The target was a bacterial lipid/polyisoprenoid-binding YceI-like domain-containing protein.

Target sequence: MSATEGASSGTAAKRASRRGCKRFSCGRARFWVNQAGSYHPEGGRDMARYDQQSGECLVFTFKEGLLSAVAHDLKLRVGRWELRRDGDGAIEGSFDPDSLTVVCAMRDGNPSTGTISARDTAKIEANIKSDVLAATRHREIRFRSTRVTAEGEGYAVEGELTLVGRSRPVSARVTRAGAQLVTEVRLNQPDFGIKPFSAMFGTLKIQPHVIVRLTVPVESA

Starting minibinder sequence: MSLKEKKNIVAIVMFLLKIFFKRIKEYGDEAEIDIDDPDFLYDLFVNVDDIELKKLLIKQLKIRLKTLNDDDEYEIEFLEEFIEDLEESIN

Predicted structure:
């Protein structure tokens, strides 16, 4: 019989609008993205602004566990984010955890299309949002730089990432690849109090680290 | 993968299915087994690109099916459907 008729992931269905701050009470993404309608950093003007229309923010996860041979490494995309650099060179970023989607499986560093069903994709996305990122309680992932230093054609960036209510220092190297600036940041989920995804009594899980790749266009002179 | 590794994977799957359906039988609809969902294993293995692994799994699923009785109706339906889809995915 259908034991699955129950609300098997009930906390994920809770209305995001009734907790905490009133400015997040509706299902709108405008506040997370357009709070930067006042994107004026104090003391300067923005030198650059980027979002999901001009750039791309990807997250890569890596399988492990006893069944890892038949499991998947994943490529995910953050669907709503903004990054700005002000006149003082400081960098701030805002990323919407509720916009995270699975793009495809990965095999040996390459996309492997058609290996994950739409049903499994939906389950993975729901689990990530509700159980891993707690997106209804932590509606914004925020980055703020503390030091930005020119390095070759790019930058060495140090700053603070706030993820699931916990702030940790992170370092990133931004490099130029043709018309793009690219950075990859390795994040260790336990540093933020996150228990990495684990299922089937630990036989299917992901490694504690993830790679975040952010790509933005180089600005025209 | 070696044959030994494939047999180990199948043994793990059969162990997991046994645990899942034991818990469902004991607790019914109130089992709350979201994260350890037998449908996830189902989808994972139906979509695997390894015919030998699928054949090994089908063999073990059929053996288990023969051990079930009339009060295991939910598991029987699950296993019959799983076997059918695995067989279709090979052809």

All structures, and all gains, losses and ties described here, were computed rather than measured.

The first design changed D to Y at position 36, a binder loop residue that hydrogen-bonded to the backbone of target M200. It scored below the starting sequence, which remained the reference. The binder shifted, and Y36 lay against target F197, A199 and M200 without the hydrogen bond. The added packing apparently could not replace that polar contact.

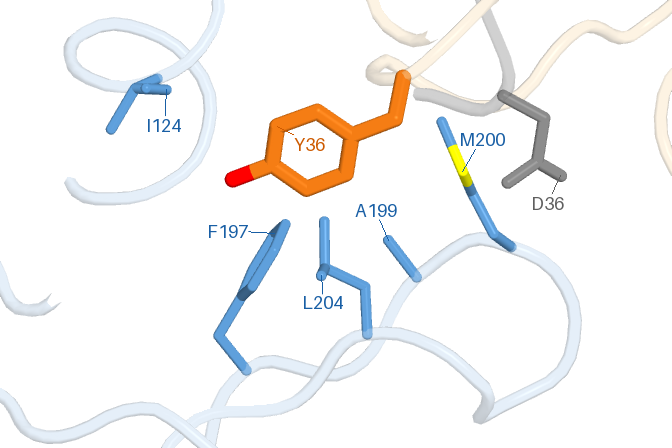
D to Y at position 36 near target F197, A199 and M200, with the old binder overlaid on the new pose (old side chain gray, new orange, target residues blue). Only one of the repeated predictions is pictured each time, with dashes for its possible hydrogen bonds; the text goes by what most predictions agree on, which may be fewer bonds.

The next design paired F to N at position 40 with Y to M at position 74. F40, in the binder's second helix, had packed against target D120, I124, M200 and L204, and Y74 against target M1. The pair came out behind in the prediction. In a shifted pose, N40 hydrogen-bonded to target K123, while M74 found no stable partner. Losing the ring's broad packing was a plausible cause, although the substitutions were not separated.

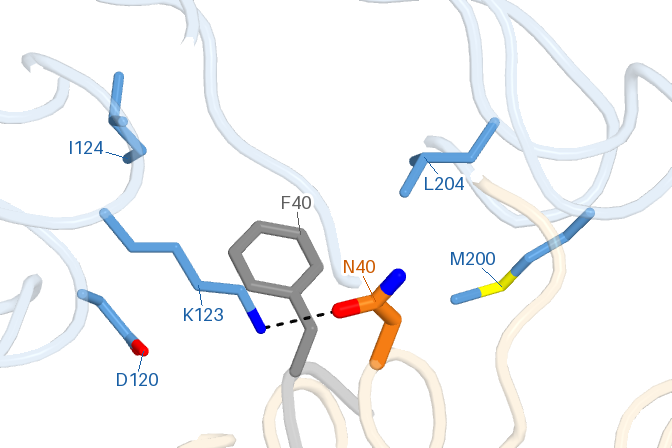
F to N at position 40, with target D120, K123, I124, M200 and L204.

F to M at position 20 altered a first-helix residue resting on target M200 and F201. This design scored above the reference and replaced it. M20 kept the same partners, while binder D36 gained packing on M200 and binder D39 formed a salt bridge with target R119. A flexible hydrophobic chain may have let the neighboring interface settle more closely.

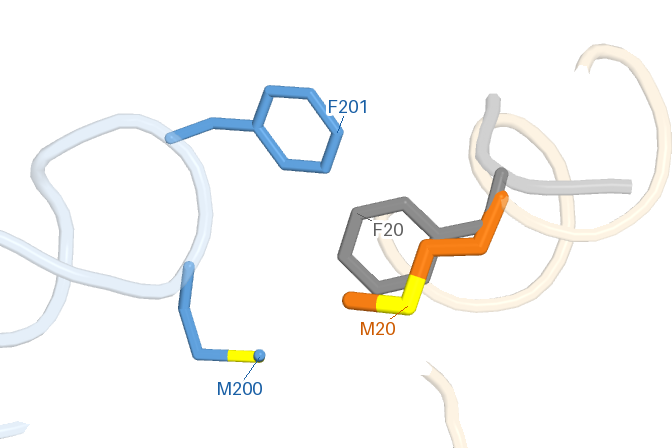
F to M at position 20, with target M200 and F201.

I to S at position 19 was combined with L to V at position 53. I19 had packed on target F201, whereas L53, in the third helix, only grazed target V70. The combination fell behind the reference. S19 hardly reached F201 and V53 had no lasting contact, so the shorter side chains probably gave up useful hydrophobic packing.

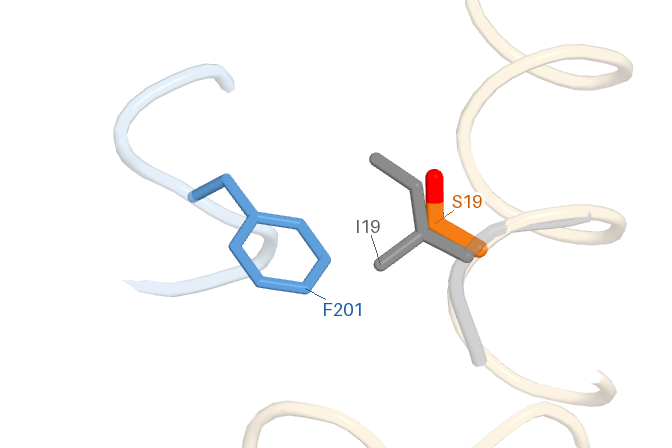
I to S at position 19, with target F201.

D to N at position 36 removed the charge from a residue that bonded to the target's M200 backbone and packed on M200 and F201. The design scored about level with the reference, which was kept. N36 hydrogen-bonded to the backbone of both residues, though the pose moved and binder L44 lost target L204. Hydrogen bonding from a short side chain seemed to matter more here than charge.

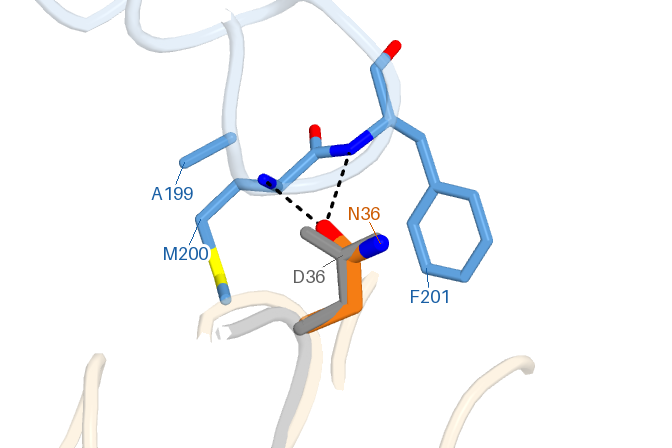
D to N at position 36 near target A199, M200 and F201, with the old binder overlaid on the new pose.

In the second helix, F to N at position 45 replaced a ring that lay against target V70. The result was far below the reference. No reliable binding pose emerged, so new contacts could not be assigned. A polar amide was presumably a poor substitute for a hydrophobic group beside valine.

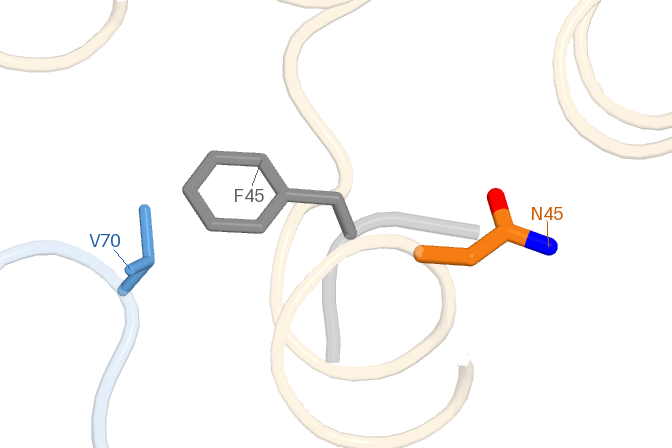
F to N at position 45 near target V70, with the variant overlaid on the earlier pose.

I to S at position 9 affected a first-helix residue only lightly touching target L67 and A69. The prediction was essentially unchanged, and the reference stayed. S9 still brushed L67, while binder M1, I12 and V13 picked up target V70, T203 and L67, respectively. These gains may have offset a small loss.

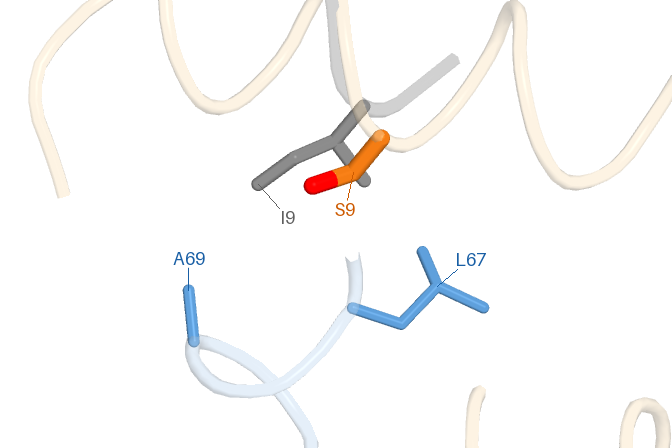
I to S at position 9, with target L67 and A69.

Another design made D to L at position 36, where the aspartate bonded to the target's M200 backbone and packed on M200 and F201. It came out far behind. L36 retained only packing on F201, and binder M20 and R23 lost that residue, while binder I35 lost target F197. Leucine is similar in size but cannot form side-chain hydrogen bonds, suggesting that the bond had organized the surrounding contacts.

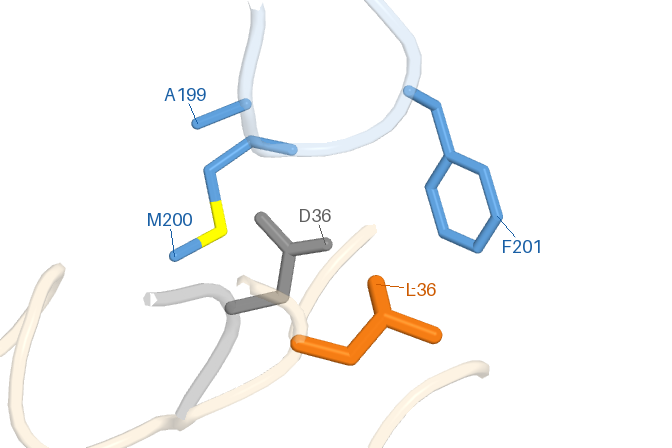
D to L at position 36, with target A199, M200 and F201.

I to E at position 12 put a charge where the first helix packed on target L66 and L67. This scored below the reference. E12 touched L67 and target T203 but no longer L66, and a carboxylate was probably ill suited to the leucine surface.

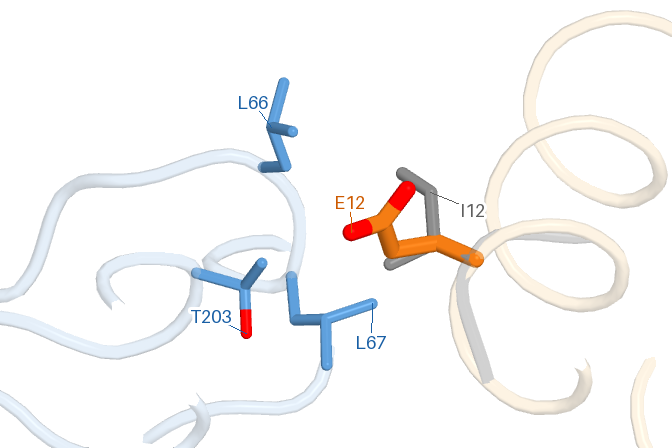
I to E at position 12 near target L66, L67 and T203, with the old binder overlaid on the new pose.

I to Q at position 12 placed a neutral amide at the same contact with target L66 and L67. The design came out behind. Q12 held only L67, so charge alone was unlikely to explain the glutamate result: both polar side chains had lost L66.

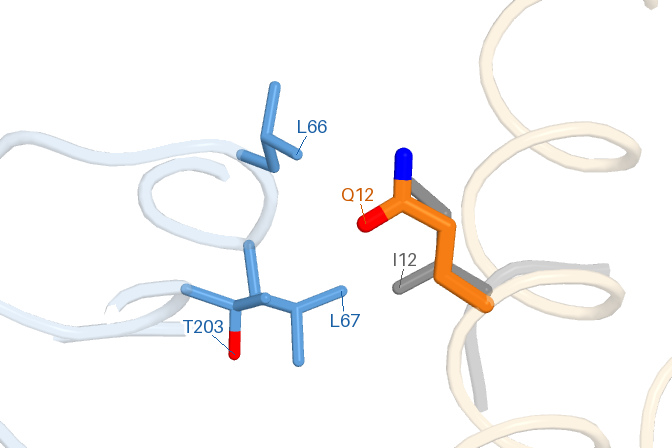
I to Q at position 12, with target L66, L67 and T203.

I to F at position 12 was then joined with D to E at position 39. I12 had rested on target L66 and L67, and D39 had formed a salt bridge with target R119. The pair scored far below the reference and gave no dependable pose. Both substitutions preserved chemical character while adding size, so crowding was possible, but neither could be singled out.

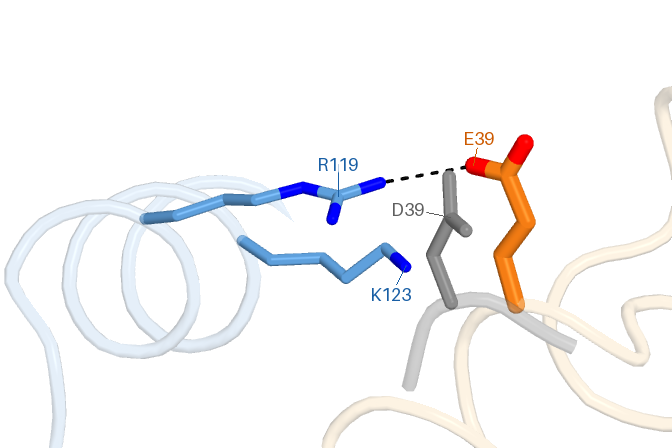
D to E at position 39, with target R119 and K123.

D to E at position 34 and D to E at position 36 lengthened two loop residues. D34 had skimmed target K123, and D36 had bonded to the target's M200 backbone and packed on M200 and F201. The prediction put this design behind. The pose shifted, E34 had no steady partner, and E36 merely packed on F201. The salt bridge to K123 passed from binder D37 to D43. Glutamate may have been too long for the backbone bond, which tyrosine and leucine had also lost.

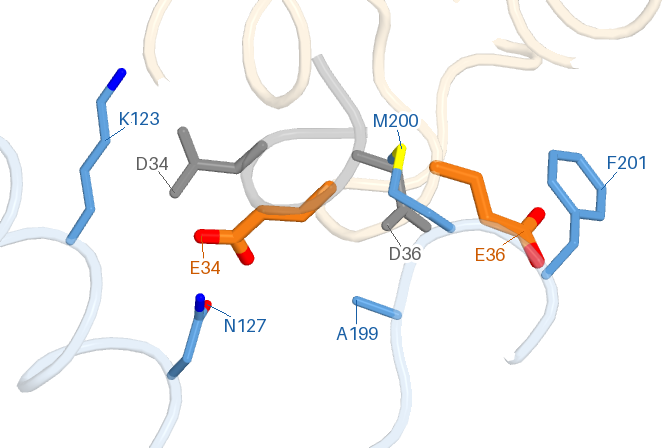
D to E at positions 34 and 36, with target K123, N127, A199, M200 and F201.

I to N at position 33 accompanied F to M at position 45. The loop residue I33 had no stable target contact, and F45 packed on target V70. This design came out ahead, and both substitutions entered the reference. N33 hydrogen-bonded to target N127 and M45 stayed on V70. Binder I9 gained packing on target L67 and V70, while binder F40 exchanged target L204 for K123. Adding a polar contact while keeping position 45 hydrophobic could explain the gain, though the individual contributions were unknown.

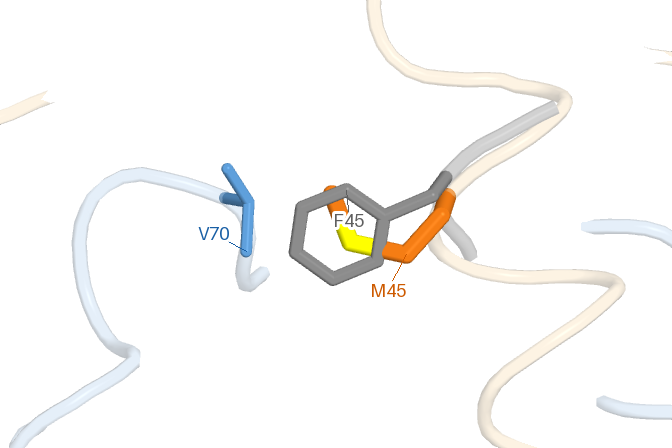
F to M at position 45, with target V70.

The following design carried I to D at position 9 and E to A at position 32. I9 now packed on target L67 and V70, while E32 lacked a regular partner. It scored below the reference. D9 hydrogen-bonded to the backbone of target S68 and A69, and A32 made no steady contact. The pose shifted, however, and binder D39 lost its salt bridge with target R119, suggesting that the new bonds came at a cost elsewhere.

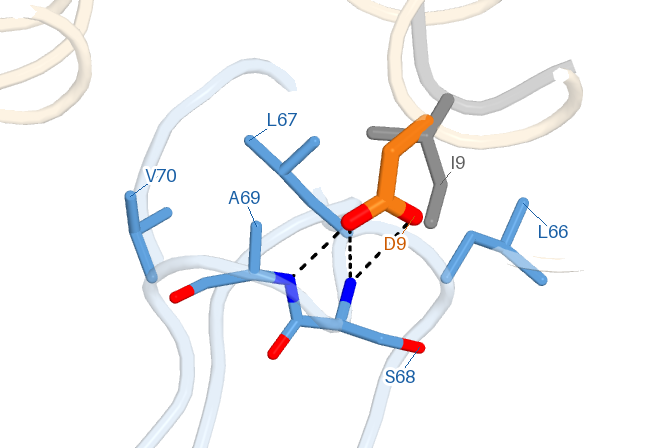
I to D at position 9, with target L66, L67, S68, A69 and V70.

L to E at position 44 changed a second-helix residue packed against target V70 and L204. The design landed far behind the reference. E44 hydrogen-bonded to target H72 but sat near the negatively charged target D120, and binder L16 lost target M200. Lost hydrophobic packing and charge repulsion probably outweighed the new bond.

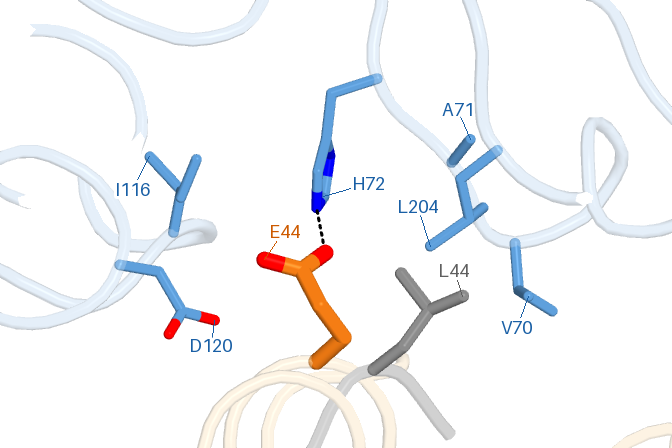
L to E at position 44, with target V70, H72, D120 and L204.

N to D at position 33 was tested with F to M at position 40. N33 had bonded to target N127, and F40 had covered target D120, K123, I124 and M200. Together they scored below the reference. D33 lost its partner and M40 touched only K123. Either loss could have been responsible, although both designs lacking F40 had now fallen behind.

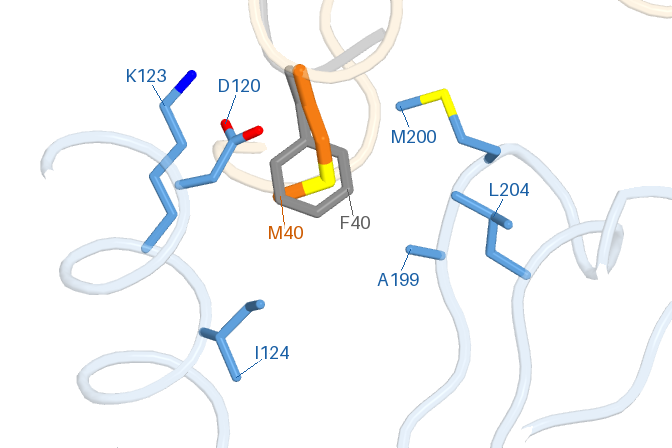
F to M at position 40, with target D120, K123, I124 and M200.

E to P at position 30 altered a loop residue with no stable target contact. The design came out ahead in the prediction and became the reference. P30 made no steady contact either, but binder E32 and D34 gained backbone hydrogen bonds to target K123, and binder I35 packed on target I124. Proline restricts backbone motion and may have held the loop in a favorable shape.

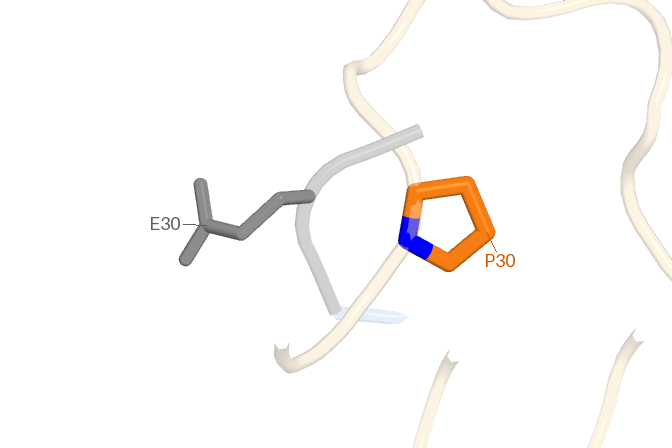
E to P at position 30, with the old binder overlaid on the new pose and no target residue close enough to draw.

E to L at position 32 was paired with Y to H at position 74. E32 had a backbone hydrogen bond to target K123, while Y74 no longer held the target. This design scored below the reference. Neither new residue made a lasting contact, binder D34 lost its bond to K123, and binder N33 and D36 lost packing on target A126 and F201, respectively. The loop may have rearranged, but the contacts did not establish which substitution was responsible.

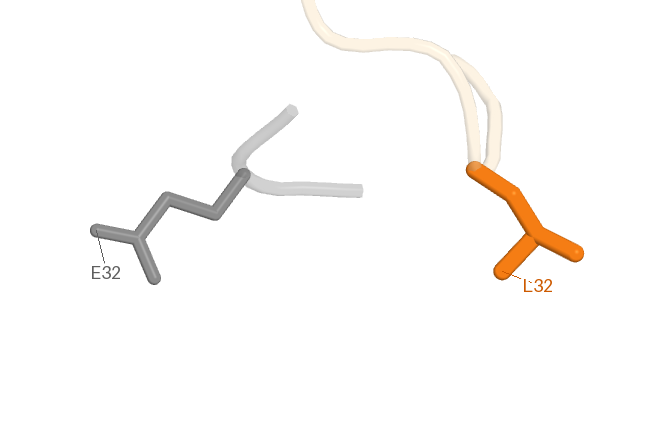
E to L at position 32, with the old binder overlaid on the new pose and no target residue close enough to draw.

The best design overall carried F to M at position 20, E to P at position 30, I to N at position 33 and F to M at position 45. It scored far above the starting sequence, with a confidently predicted interface.

Final sequence: MSLKEKKNIVAIVMFLLKIMFKRIKEYGDPAENDIDDPDFLYDLMVNVDDIELKKLLIKQLKIRLKTLNDDDEYEIEFLEEFIEDLEESIN

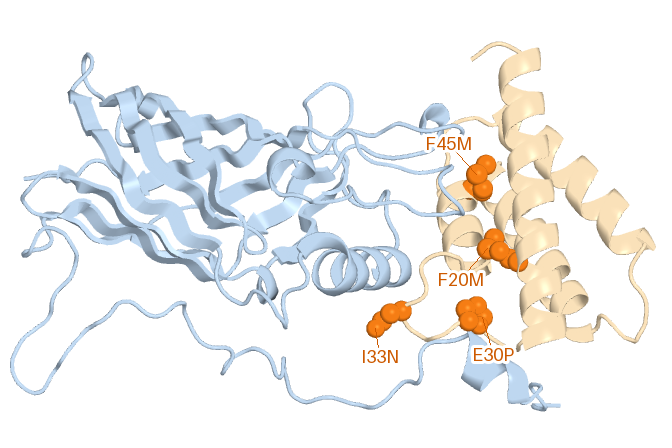
The final complex, with the target pale blue, the binder pale orange and side chains differing from the start as orange spheres.

The predictions favored hydrophobic side chains over the target's nonpolar patches: binder I12 on L66 and L67; L16, I19 and M20 on M200 and F201; F40 on I124 and M200; and L44 and M45 on V70. Polar replacements at positions 12, 44 and 45 were disfavored, whereas position 9 tolerated serine.

Around those patches, the predictions favored a short hydrogen-bonding residue, D or N, at binder position 36 against the target's M200 backbone, and a loop containing P30 and N33 beside target K123 and N127. Acidic binder residues at positions 37, 39 and 43 paired with target K123 and R119. Changes to avoid were longer or nonpolar side chains at position 36, a negative charge at position 44 near target D120, and probably loss of the ring at position 40.